Reading a nanobody's grip on the toxin YoeB, one substitution at a time

The surface that the binder covers is a patch where part of a helix, several strand residues and two loops come together. It is rich in positive charge, with an acidic spot in one loop and some aromatic and small residues around it. The target is the putative mRNA interferase YoeB from bacteria, the toxin half of a toxin-antitoxin pair, and the binder is a nanobody. Every structure and every effect on binding described here is computed; nothing was measured at the bench.

The target's sequence: MYPIHLSKKAVKDIASLRKENPKYAAKLWDLILDIFKHPFTGIGEPEALKGDLRGWWSRRITQKHRLVYRIKNEVLEIASCYGHYGDK

The binder's starting sequence: DVQLVESGGGVVQPGGSLRLSCVASGYSFSTLTMGWYRQAPGKEREKVAHINTDSSTDYADSAKGRFTISRDESKNTVYLQMNSLRPEDTAAYYCRAFDLDDYKYYWGQGTLVTVSS

In silico complex, binder last:
């Protein structure tokens, strides 16, 4: 099991997911557990990201919300989990 | 909040070189993805080069082979070495940071590069 590090945004995002619909927070947890089993495959359509997020991965929480994460130095880092990632 | 200050712009002849610098302050440099963008009069701002927190780089086609982006963690500075400059490189050059910790973009005020004979 990896230790989890949450960015400042990710902390706020978790609160936002739970407030919008508690089932979204439950889905986030399901994704995290799946990442512990196989970090780059599995549920939520895992995808390697590009551009400013190169080296990071996403999984779908909902049509609108994505989990953005990476594994580095045996730590699961979570950058965000509310809304859709990327620069315009 | 991150503040970005560019320097190193100026006037240079075709084929010449310039080195742009961007000093970042007010935040941890290690969480910033940094990049250079440019905007010529009457045109859209376009990407020139990016450098990620792991120092991996990405270049626009127009910059490949001529421009090199680099970062110096000890000086909180990102550089753009521009070689073999052409008149079409004339633009205002902007430093941009993306902070992975707050998911926000920050822009400098720009430095002007003019390539003319």
């Amino acid at each position: 099991m990896y230790p989890i590090h949450l960015s400042k945004k990710a902390v706020k995002d978790i609160a936002s997911l739970r407030k919008e619909n508690p089932k979204y927070a439950a889905k986030l947890w399901d994704l995290i557990l799946d990442i512990f089993k196989h970090p780059f495959t599995g549920i939520g359509e895992p995808e390697a990201l590009k551009g400013d997020l190169r080296g990071w991965w996403s999984r779908r929480i909902t049509q609108k919300h994505r989990l953005v994460y990476r594994i580095k130095n045996e730590v699961l880092e979570i950058a965000s989990c509310y809304g859709h990632y990327g620069d315009k | 909040d991150v503040q970005l200050v560019e320097s190193g712009g100026g006037v240079v002849q075709p084929g010449g070189s310039l080195r742009l610098s961007c000093v970042a302050s007010g935040y941890s440099f290690s969480t910033l993805t940094m990049g250079w963008y440019r905007q010529a009069p009457g045109k859209e701002r376009e990407k020139v080069a990016h450098i990620n927190t792991d120092s991996s780089t990405d270049y626009a086609d127009s910059a490949k082979g001529r421009f090199t982006i680099s970062r110096d963690e000890s000086k909180n500075t990102v550089y753009l070495q521009m070689n073999s400059l052409r008149p079409e490189d004339t633009a205002a050059y902007y430093c941009r940071a993306f902070d992975l910790d707050d998911y926000k973009y920050y822009w400098g005020q720009g430095t002007l590069v003019t390539v003319s004979s």

Residues are numbered sequentially along each chain. On the target, the helix offers K8 and K9, the strands V68, R70, K72, A79 and S80, and the loops S7, G51 through W56, and Y85 through K88. In the starting model, the binder's CDR3 does most of the work. R96 forms a salt bridge with the target's D52, F98 packs on D52, L100 packs on W56, D101 pairs with K8, Y103 rests on K9, S80 and Y85, and Y105 hydrogen-bonds to D52. From CDR1, T33 packs on D52; from CDR2, the backbone of T57 hydrogen-bonds to R54. Each step below tries a change on the running best, which at first is this starting design.

Begin with F98 in the binder's CDR3, whose ring lies against the target's D52. What is F98W likely to do to the predicted binding? Likely diminish it. The running best stays as it was. The model cannot place W98 with confidence, so there are no new contacts to read; perhaps the pocket has little room for a larger ring system.

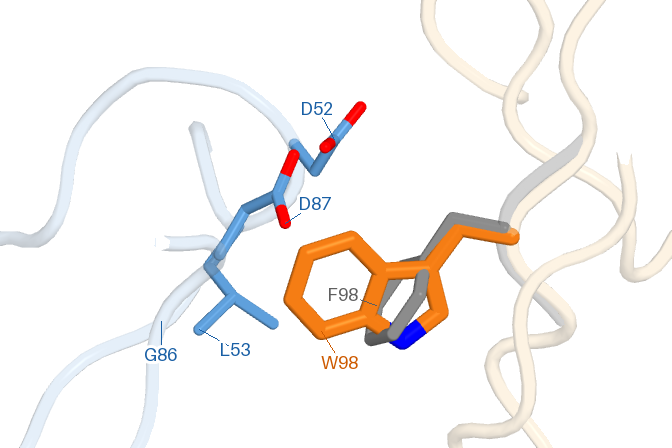
F98W laid onto the earlier design's pose, with the old side chain in gray, the new one in orange and the target's D52, L53, G86 and D87 in blue. Each close-up shows one of several predicted models, with close polar atoms joined by dashes; the text goes by what most predictions agree on, which may be fewer bonds.

The same F98, still packed on the target's D52, can change more gently, gaining only a hydroxyl. Say whether F98Y raises predicted binding. It doesn't; it lowers it, and the substitution is dropped. Again the new side chain has no reliable position. The added hydroxyl brings both size and polarity, and either could be unwelcome here.

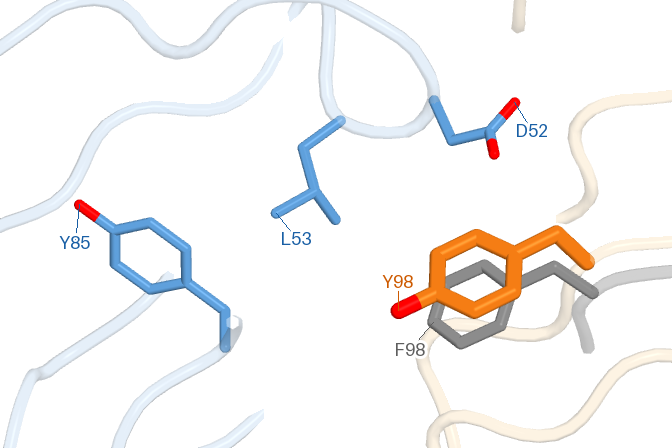
Close-up of F98Y beside the target's D52, L53 and Y85.

Now look at CDR2, where H50 has only slight contact with the target's D52 and S56 only slight contact with R54. If the binder carried H50R + S56W, would its predicted binding to the target get stronger? Yes, it would get stronger, and the pair becomes the running best. R50 packs on G51 and forms a salt bridge with D52, while W56 packs on R54. Elsewhere, the binder's D54 gains a salt bridge with K72, D101 a backbone hydrogen bond with K8, and Y103 a contact with A79; T57 loses its hydrogen bond to R54. Opposite charge at 50 and a broad aromatic surface at 56 both look helpful, but the step doesn't separate them.

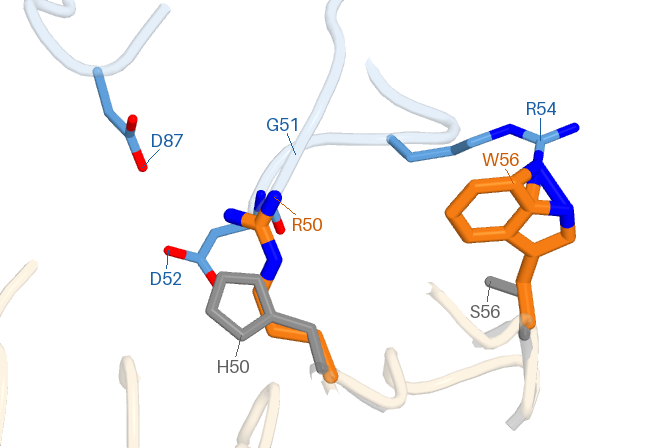
Close-up of H50R + S56W with the target's G51, D52, R54 and D87.

R50 now bridges to the target's D52 and packs on G51, and L100 in CDR3 packs on the target's W56. If R50W + L100F were the only difference from the running best, would predicted binding remain the same? No, it would decrease, and by a wide margin, so neither is kept. Neither new side chain is placed with confidence. Losing the positive charge opposite D52 is a plausible cost, though the share due to L100F is unknown.

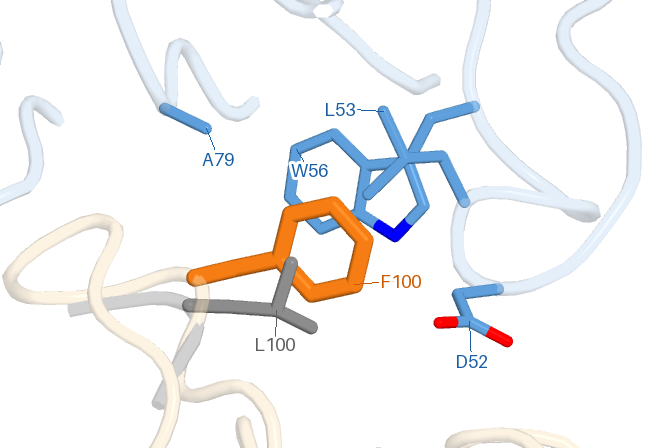
Close-up of L100F with the target's D52, L53, W56 and A79.

F98 comes up again in the improved binder, where it packs on the target's L53 as well as D52. If you have time, could you check for me whether F98Y now gives the target a stronger partner than the running best? No, a much weaker one, by prediction, and F98 stays. The position of Y98 is uncertain once more. The result agrees with the earlier attempt: this spot seems to prefer a plain phenyl ring.

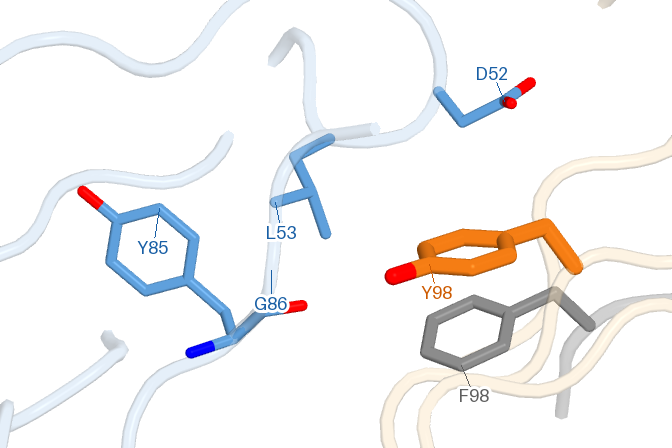
Close-up of F98Y in the newer binder, with the target's D52, L53, Y85 and G86.

Two contacts change together next: the binder's W56, which packs on the target's R54, and its L100, which packs on the target's own W56. Tell me if W56Y + L100E compromises predicted binding. No, binding is intact, but with no gain the running best stays. Y56 still packs on R54. E100 keeps its packing on the target's W56, adds a hydrogen bond to it, and forms a salt bridge with R70, while the binder's D54 loses its bridge to K72. The new ionic contact may offset the lost one.

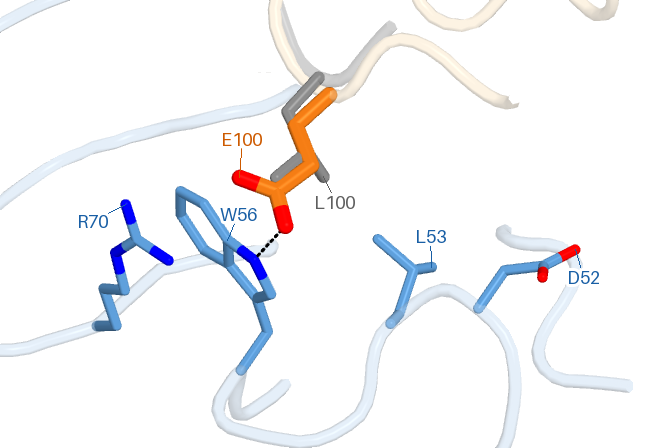
Close-up of L100E with the target's D52, L53, W56 and R70.

T33 in CDR1 packs on the target's D52, and T53 in CDR2 makes only light contact with R70. What is T33I + T53I likely to do to predicted binding? Likely diminish it, severely, so both threonines remain. The model offers no trustworthy placement for either isoleucine. Replacing polar hydroxyls with greasy side chains beside charged residues may be part of the trouble, but the two effects can't be told apart.

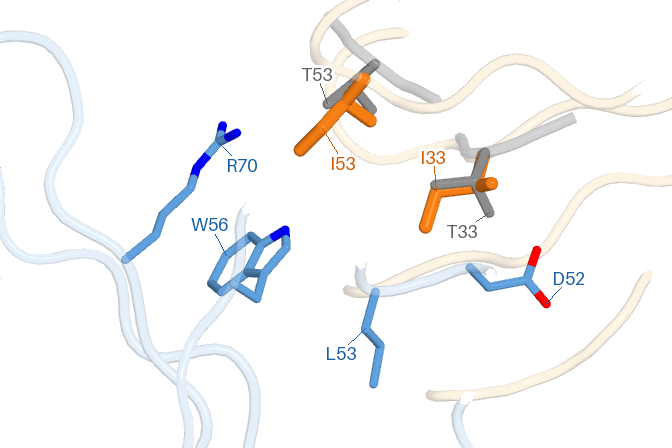
Close-up of T33I + T53I with the target's D52, L53, W56 and R70.

N52 in CDR2 uses its side chain to hydrogen-bond to the backbone of the target's R54, while F98 packs on D52 and L53. Say whether N52D + F98H raises predicted binding. It doesn't; it lowers it a great deal, and the running best is unchanged. Both new residues lack a dependable position. H98 swaps a greasy ring for a more polar one, which fits the trouble seen with F98Y, but N52D may share the blame.

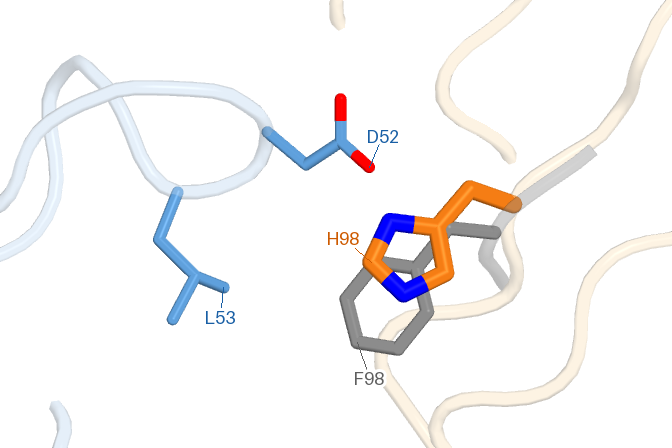
Close-up of F98H with the target's D52 and L53.

Return to T33, packed on the target's D52, and trim it by one methyl group. If the binder carried T33S, would its predicted binding get stronger? Yes, it would get stronger, and S33 is carried forward. The serine still packs on D52 and now hydrogen-bonds to it. The binder's L100 also reaches L53, while Y103 lets go of L53 and Y105 loses its hydrogen bond to D52. A smaller side chain that keeps its hydroxyl probably suits this tight, acidic spot.

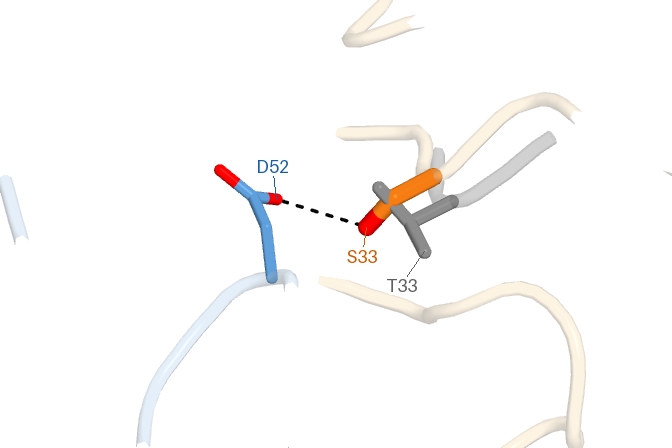
Close-up of T33S with the target's D52.

D54 in CDR2 forms salt bridges with the target's R70 and K72, and Y105 in CDR3 packs on K88. If D54L + Y105L were the only difference from the running best, would predicted binding remain the same? No, it would decrease, and the pair is set aside. L54 packs on G55 and R70, but L105 finds no lasting contact. N52 gains packing on D52 and Y103 a hydrogen bond to S80, while Y103 loses A79. Giving up a negative charge that faces two positive ones is a likely cost, though Y105L may add to it.

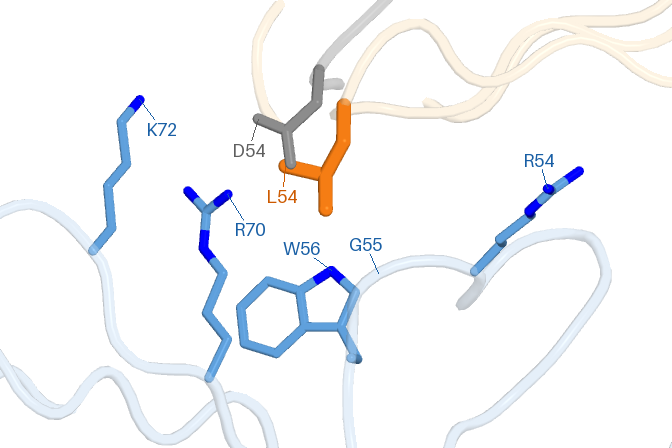
Close-up of D54L with the target's R54, G55, W56, R70 and K72.

R50 packs on the target's G51 and D52 and bridges to D52; N52 hydrogen-bonds to the backbone of R54. If you have time, could you check for me whether R50K + N52E gives the target a stronger predicted partner than the running best? No, a far weaker one, and both original residues stay. The model is unsure where either new side chain goes. Since K50 keeps the positive charge, the added negative charge of E52 is one suspect, but the contacts can't settle it.

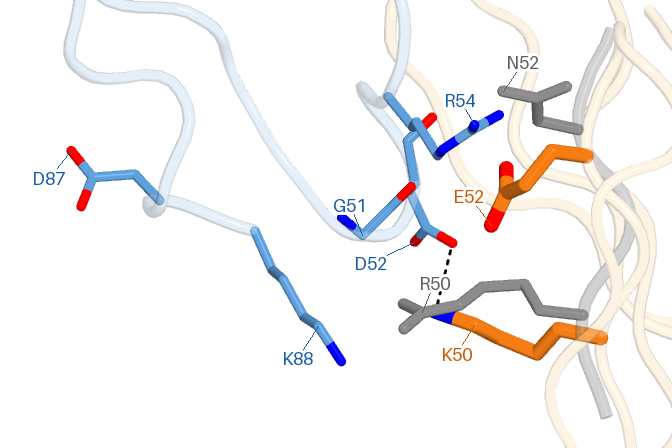
Close-up of R50K + N52E with the target's G51, D52, R54, D87 and K88.

Take R50 alone, with the same hold on the target's G51 and D52, and reverse its charge. Tell me if R50D compromises predicted binding. Yes, binding is compromised, and heavily; R50 remains. D50 sits close to D52, negative beside negative. New hydrogen bonds from the binder's Y103 to S80 and Y105 to D52 don't make up for it. Repulsion between like charges is the likely reason.

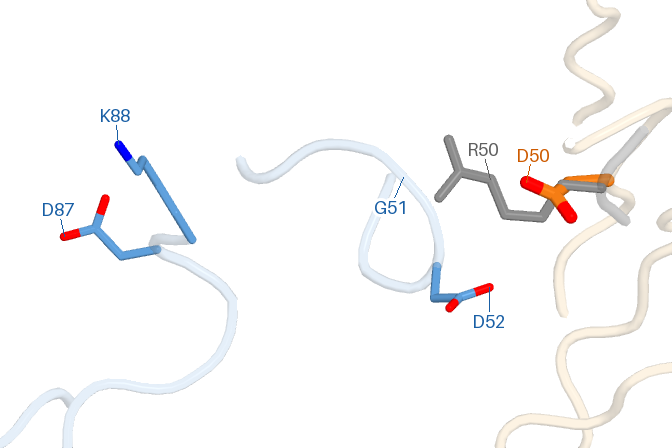
Close-up of R50D with the target's G51, D52, D87 and K88.

Y103 in CDR3 packs on the target's K9, A79 and S80. What is Y103F, which removes only the hydroxyl, likely to do to predicted binding? Likely nothing, so the running best keeps its tyrosine. F103 holds those three contacts and also packs on L53, V68 and Y85. The aromatic ring, more than the hydroxyl, seems to be what counts here.

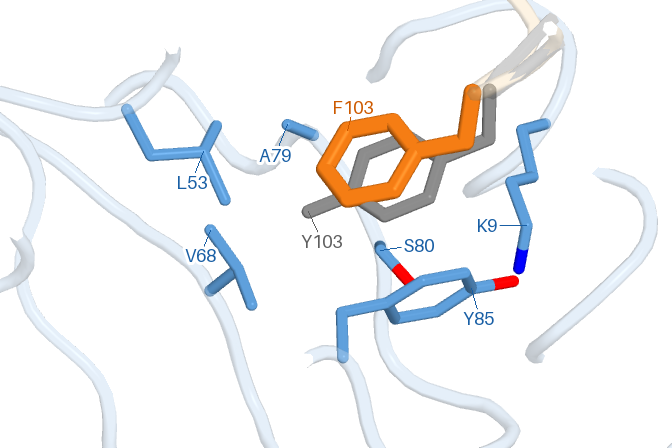
Close-up of Y103F with the target's K9, L53, V68, A79, S80 and Y85.

Next door, D102 has only a fleeting contact with the target's K9. Say whether D102Q raises predicted binding. It does, and Q102 joins the running best. Yet Q102 touches K9 just as lightly as D102 did, and no other contact changes. The contacts don't explain this gain.

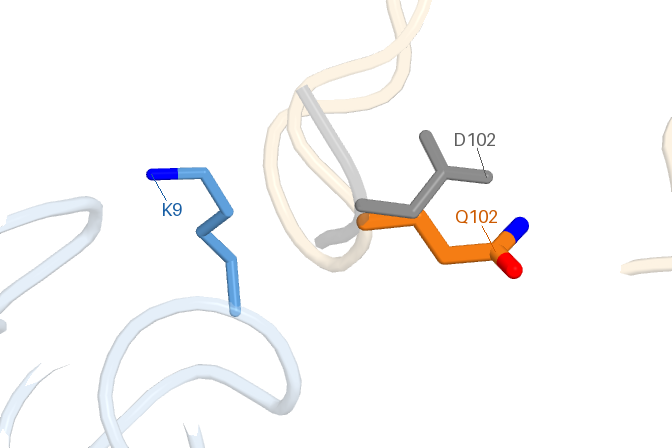
Close-up of D102Q with the target's K9.

The binder's W56 packs on the target's R54 and G55. If the binder carried W56S, would its predicted binding get stronger? No, it would weaken instead, by a large amount, and W56 stays. S56 still packs on R54, but G55 is lost, along with N52's hydrogen bond to the backbone of R54 and D54's salt bridges with R70 and K72. R50 packing on D52, and hydrogen bonds from T53 to R70 and Y105 to D52, are gained without rescuing it. The missing aromatic surface is the likely root of the loss.

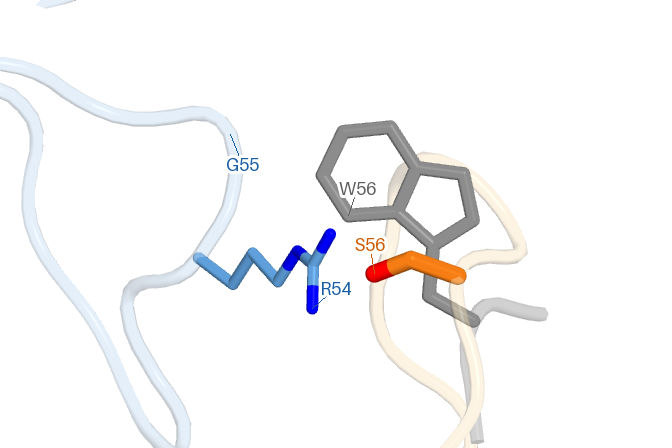
Close-up of W56S with the target's R54 and G55.

R50 packs on the target's G51, and Y103 on K9, L53, A79 and S80. If R50T + Y103E were the only difference from the running best, would predicted binding remain the same? No, it would decrease sharply, and neither is adopted. T50 makes no steady contact, and E103 packs only on Y85. Also gone are Y27's hydrogen bond to K8, W56's packing on G55 and D101's backbone hydrogen bond with K8. Shorter reach at 50 and a lost ring at 103 could each contribute.

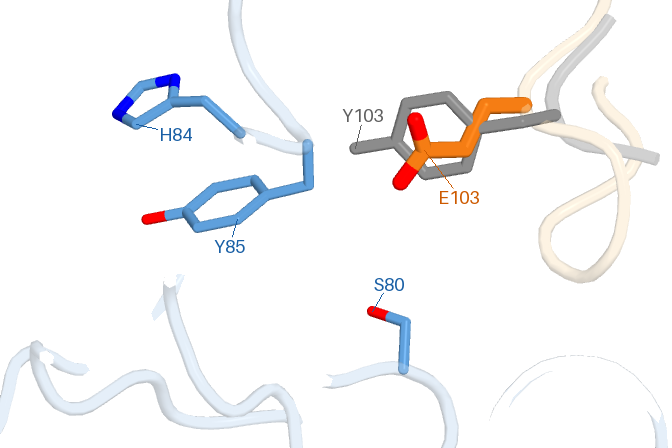
Close-up of Y103E, the old binder laid onto the new pose, with the target's S80, H84 and Y85.

Y27 in CDR1 hydrogen-bonds to the target's K8. If you have time, could you check for me whether Y27W gives the target a stronger partner than the running best? No, an equivalent one, by prediction, so Y27 stays. W27 only grazes K8, and the binder's W56 and Y105 lose their packing on G55 and K88. The contacts alone would suggest some loss, so they don't explain why binding holds level.

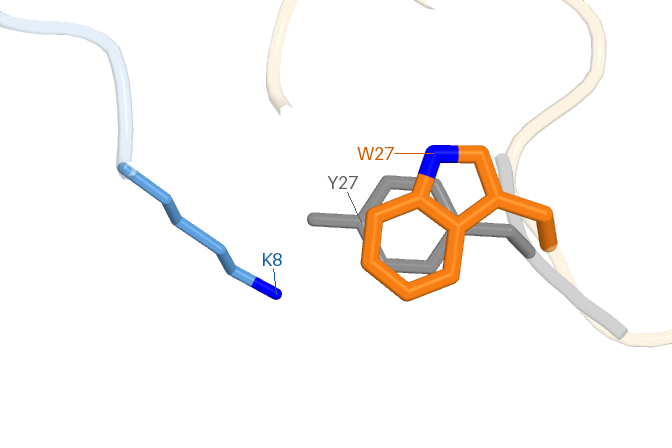
Close-up of Y27W with the target's K8.

S33 hydrogen-bonds to the target's D52 and packs on it, and F98 packs on D52 and L53. Tell me if S33R + F98H compromises predicted binding. Yes, binding is badly compromised, and the running best stands. Neither new residue settles into a reliable position. R33 brings a charge opposite to D52's, so its bulk may be the problem, but H98 could be equally at fault.

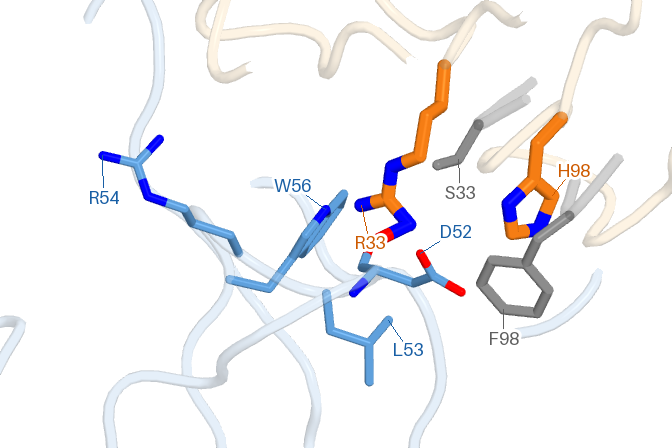
Close-up of S33R + F98H with the target's D52, L53, R54 and W56.

The best design overall therefore carries T33S, H50R, S56W and D102Q, and its predicted binding is far stronger than that of the starting design. Its sequence: DVQLVESGGGVVQPGGSLRLSCVASGYSFSTLSMGWYRQAPGKEREKVARINTDSWTDYADSAKGRFTISRDESKNTVYLQMNSLRPEDTAAYYCRAFDLDQYKYYWGQGTLVTVSS

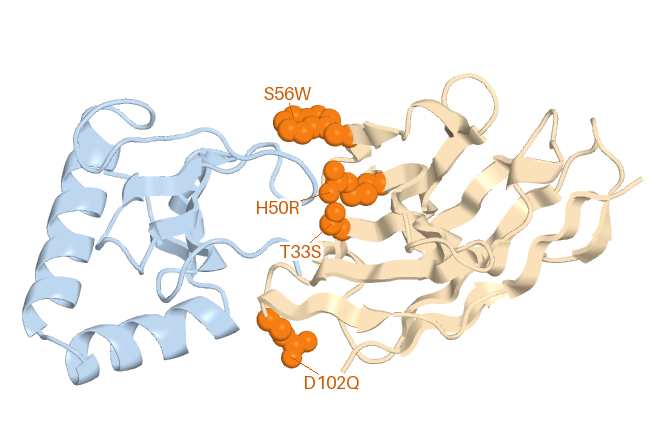
The whole final complex, with the target in pale blue, the binder in pale orange and the side chains that differ from the start as orange spheres.

What does this target want from a binder? Around the acidic D52, the predictions favor a small hydroxyl side chain at 33, with serine ahead of threonine; isoleucine and arginine there fared badly, though only alongside other changes. They favor arginine at 50 and speak clearly against aspartate. Lysine, threonine and tryptophan at 50 were tried only in losing pairs, so their own effects remain open. At 98 they favor phenylalanine: tryptophan and tyrosine each lose on their own, and histidine appears only in losing pairs.

Against R54 and G55, a broad aromatic at 56 is favored. Serine is a poor replacement, while tyrosine held level when paired with L100E. Nearby, N52 and the acidic D54 suit the backbone of R54 and the positive R70 and K72, though their replacements were never tested alone. Position 100 accepts leucine, and perhaps glutamate.

Toward K8 and K9, the predictions favor an aromatic ring at 103, with or without its hydroxyl, and tolerate tyrosine or tryptophan at 27. Glutamine beats aspartate at 102 for reasons the contacts don't show. R96, bridging to D52, and D101, pairing with K8 and K9, were never varied; their contacts are a reason to keep them, not proof that they are essential. Above all, avoid negative charge facing D52, and avoid giving up the aromatic surfaces at 56 and 98.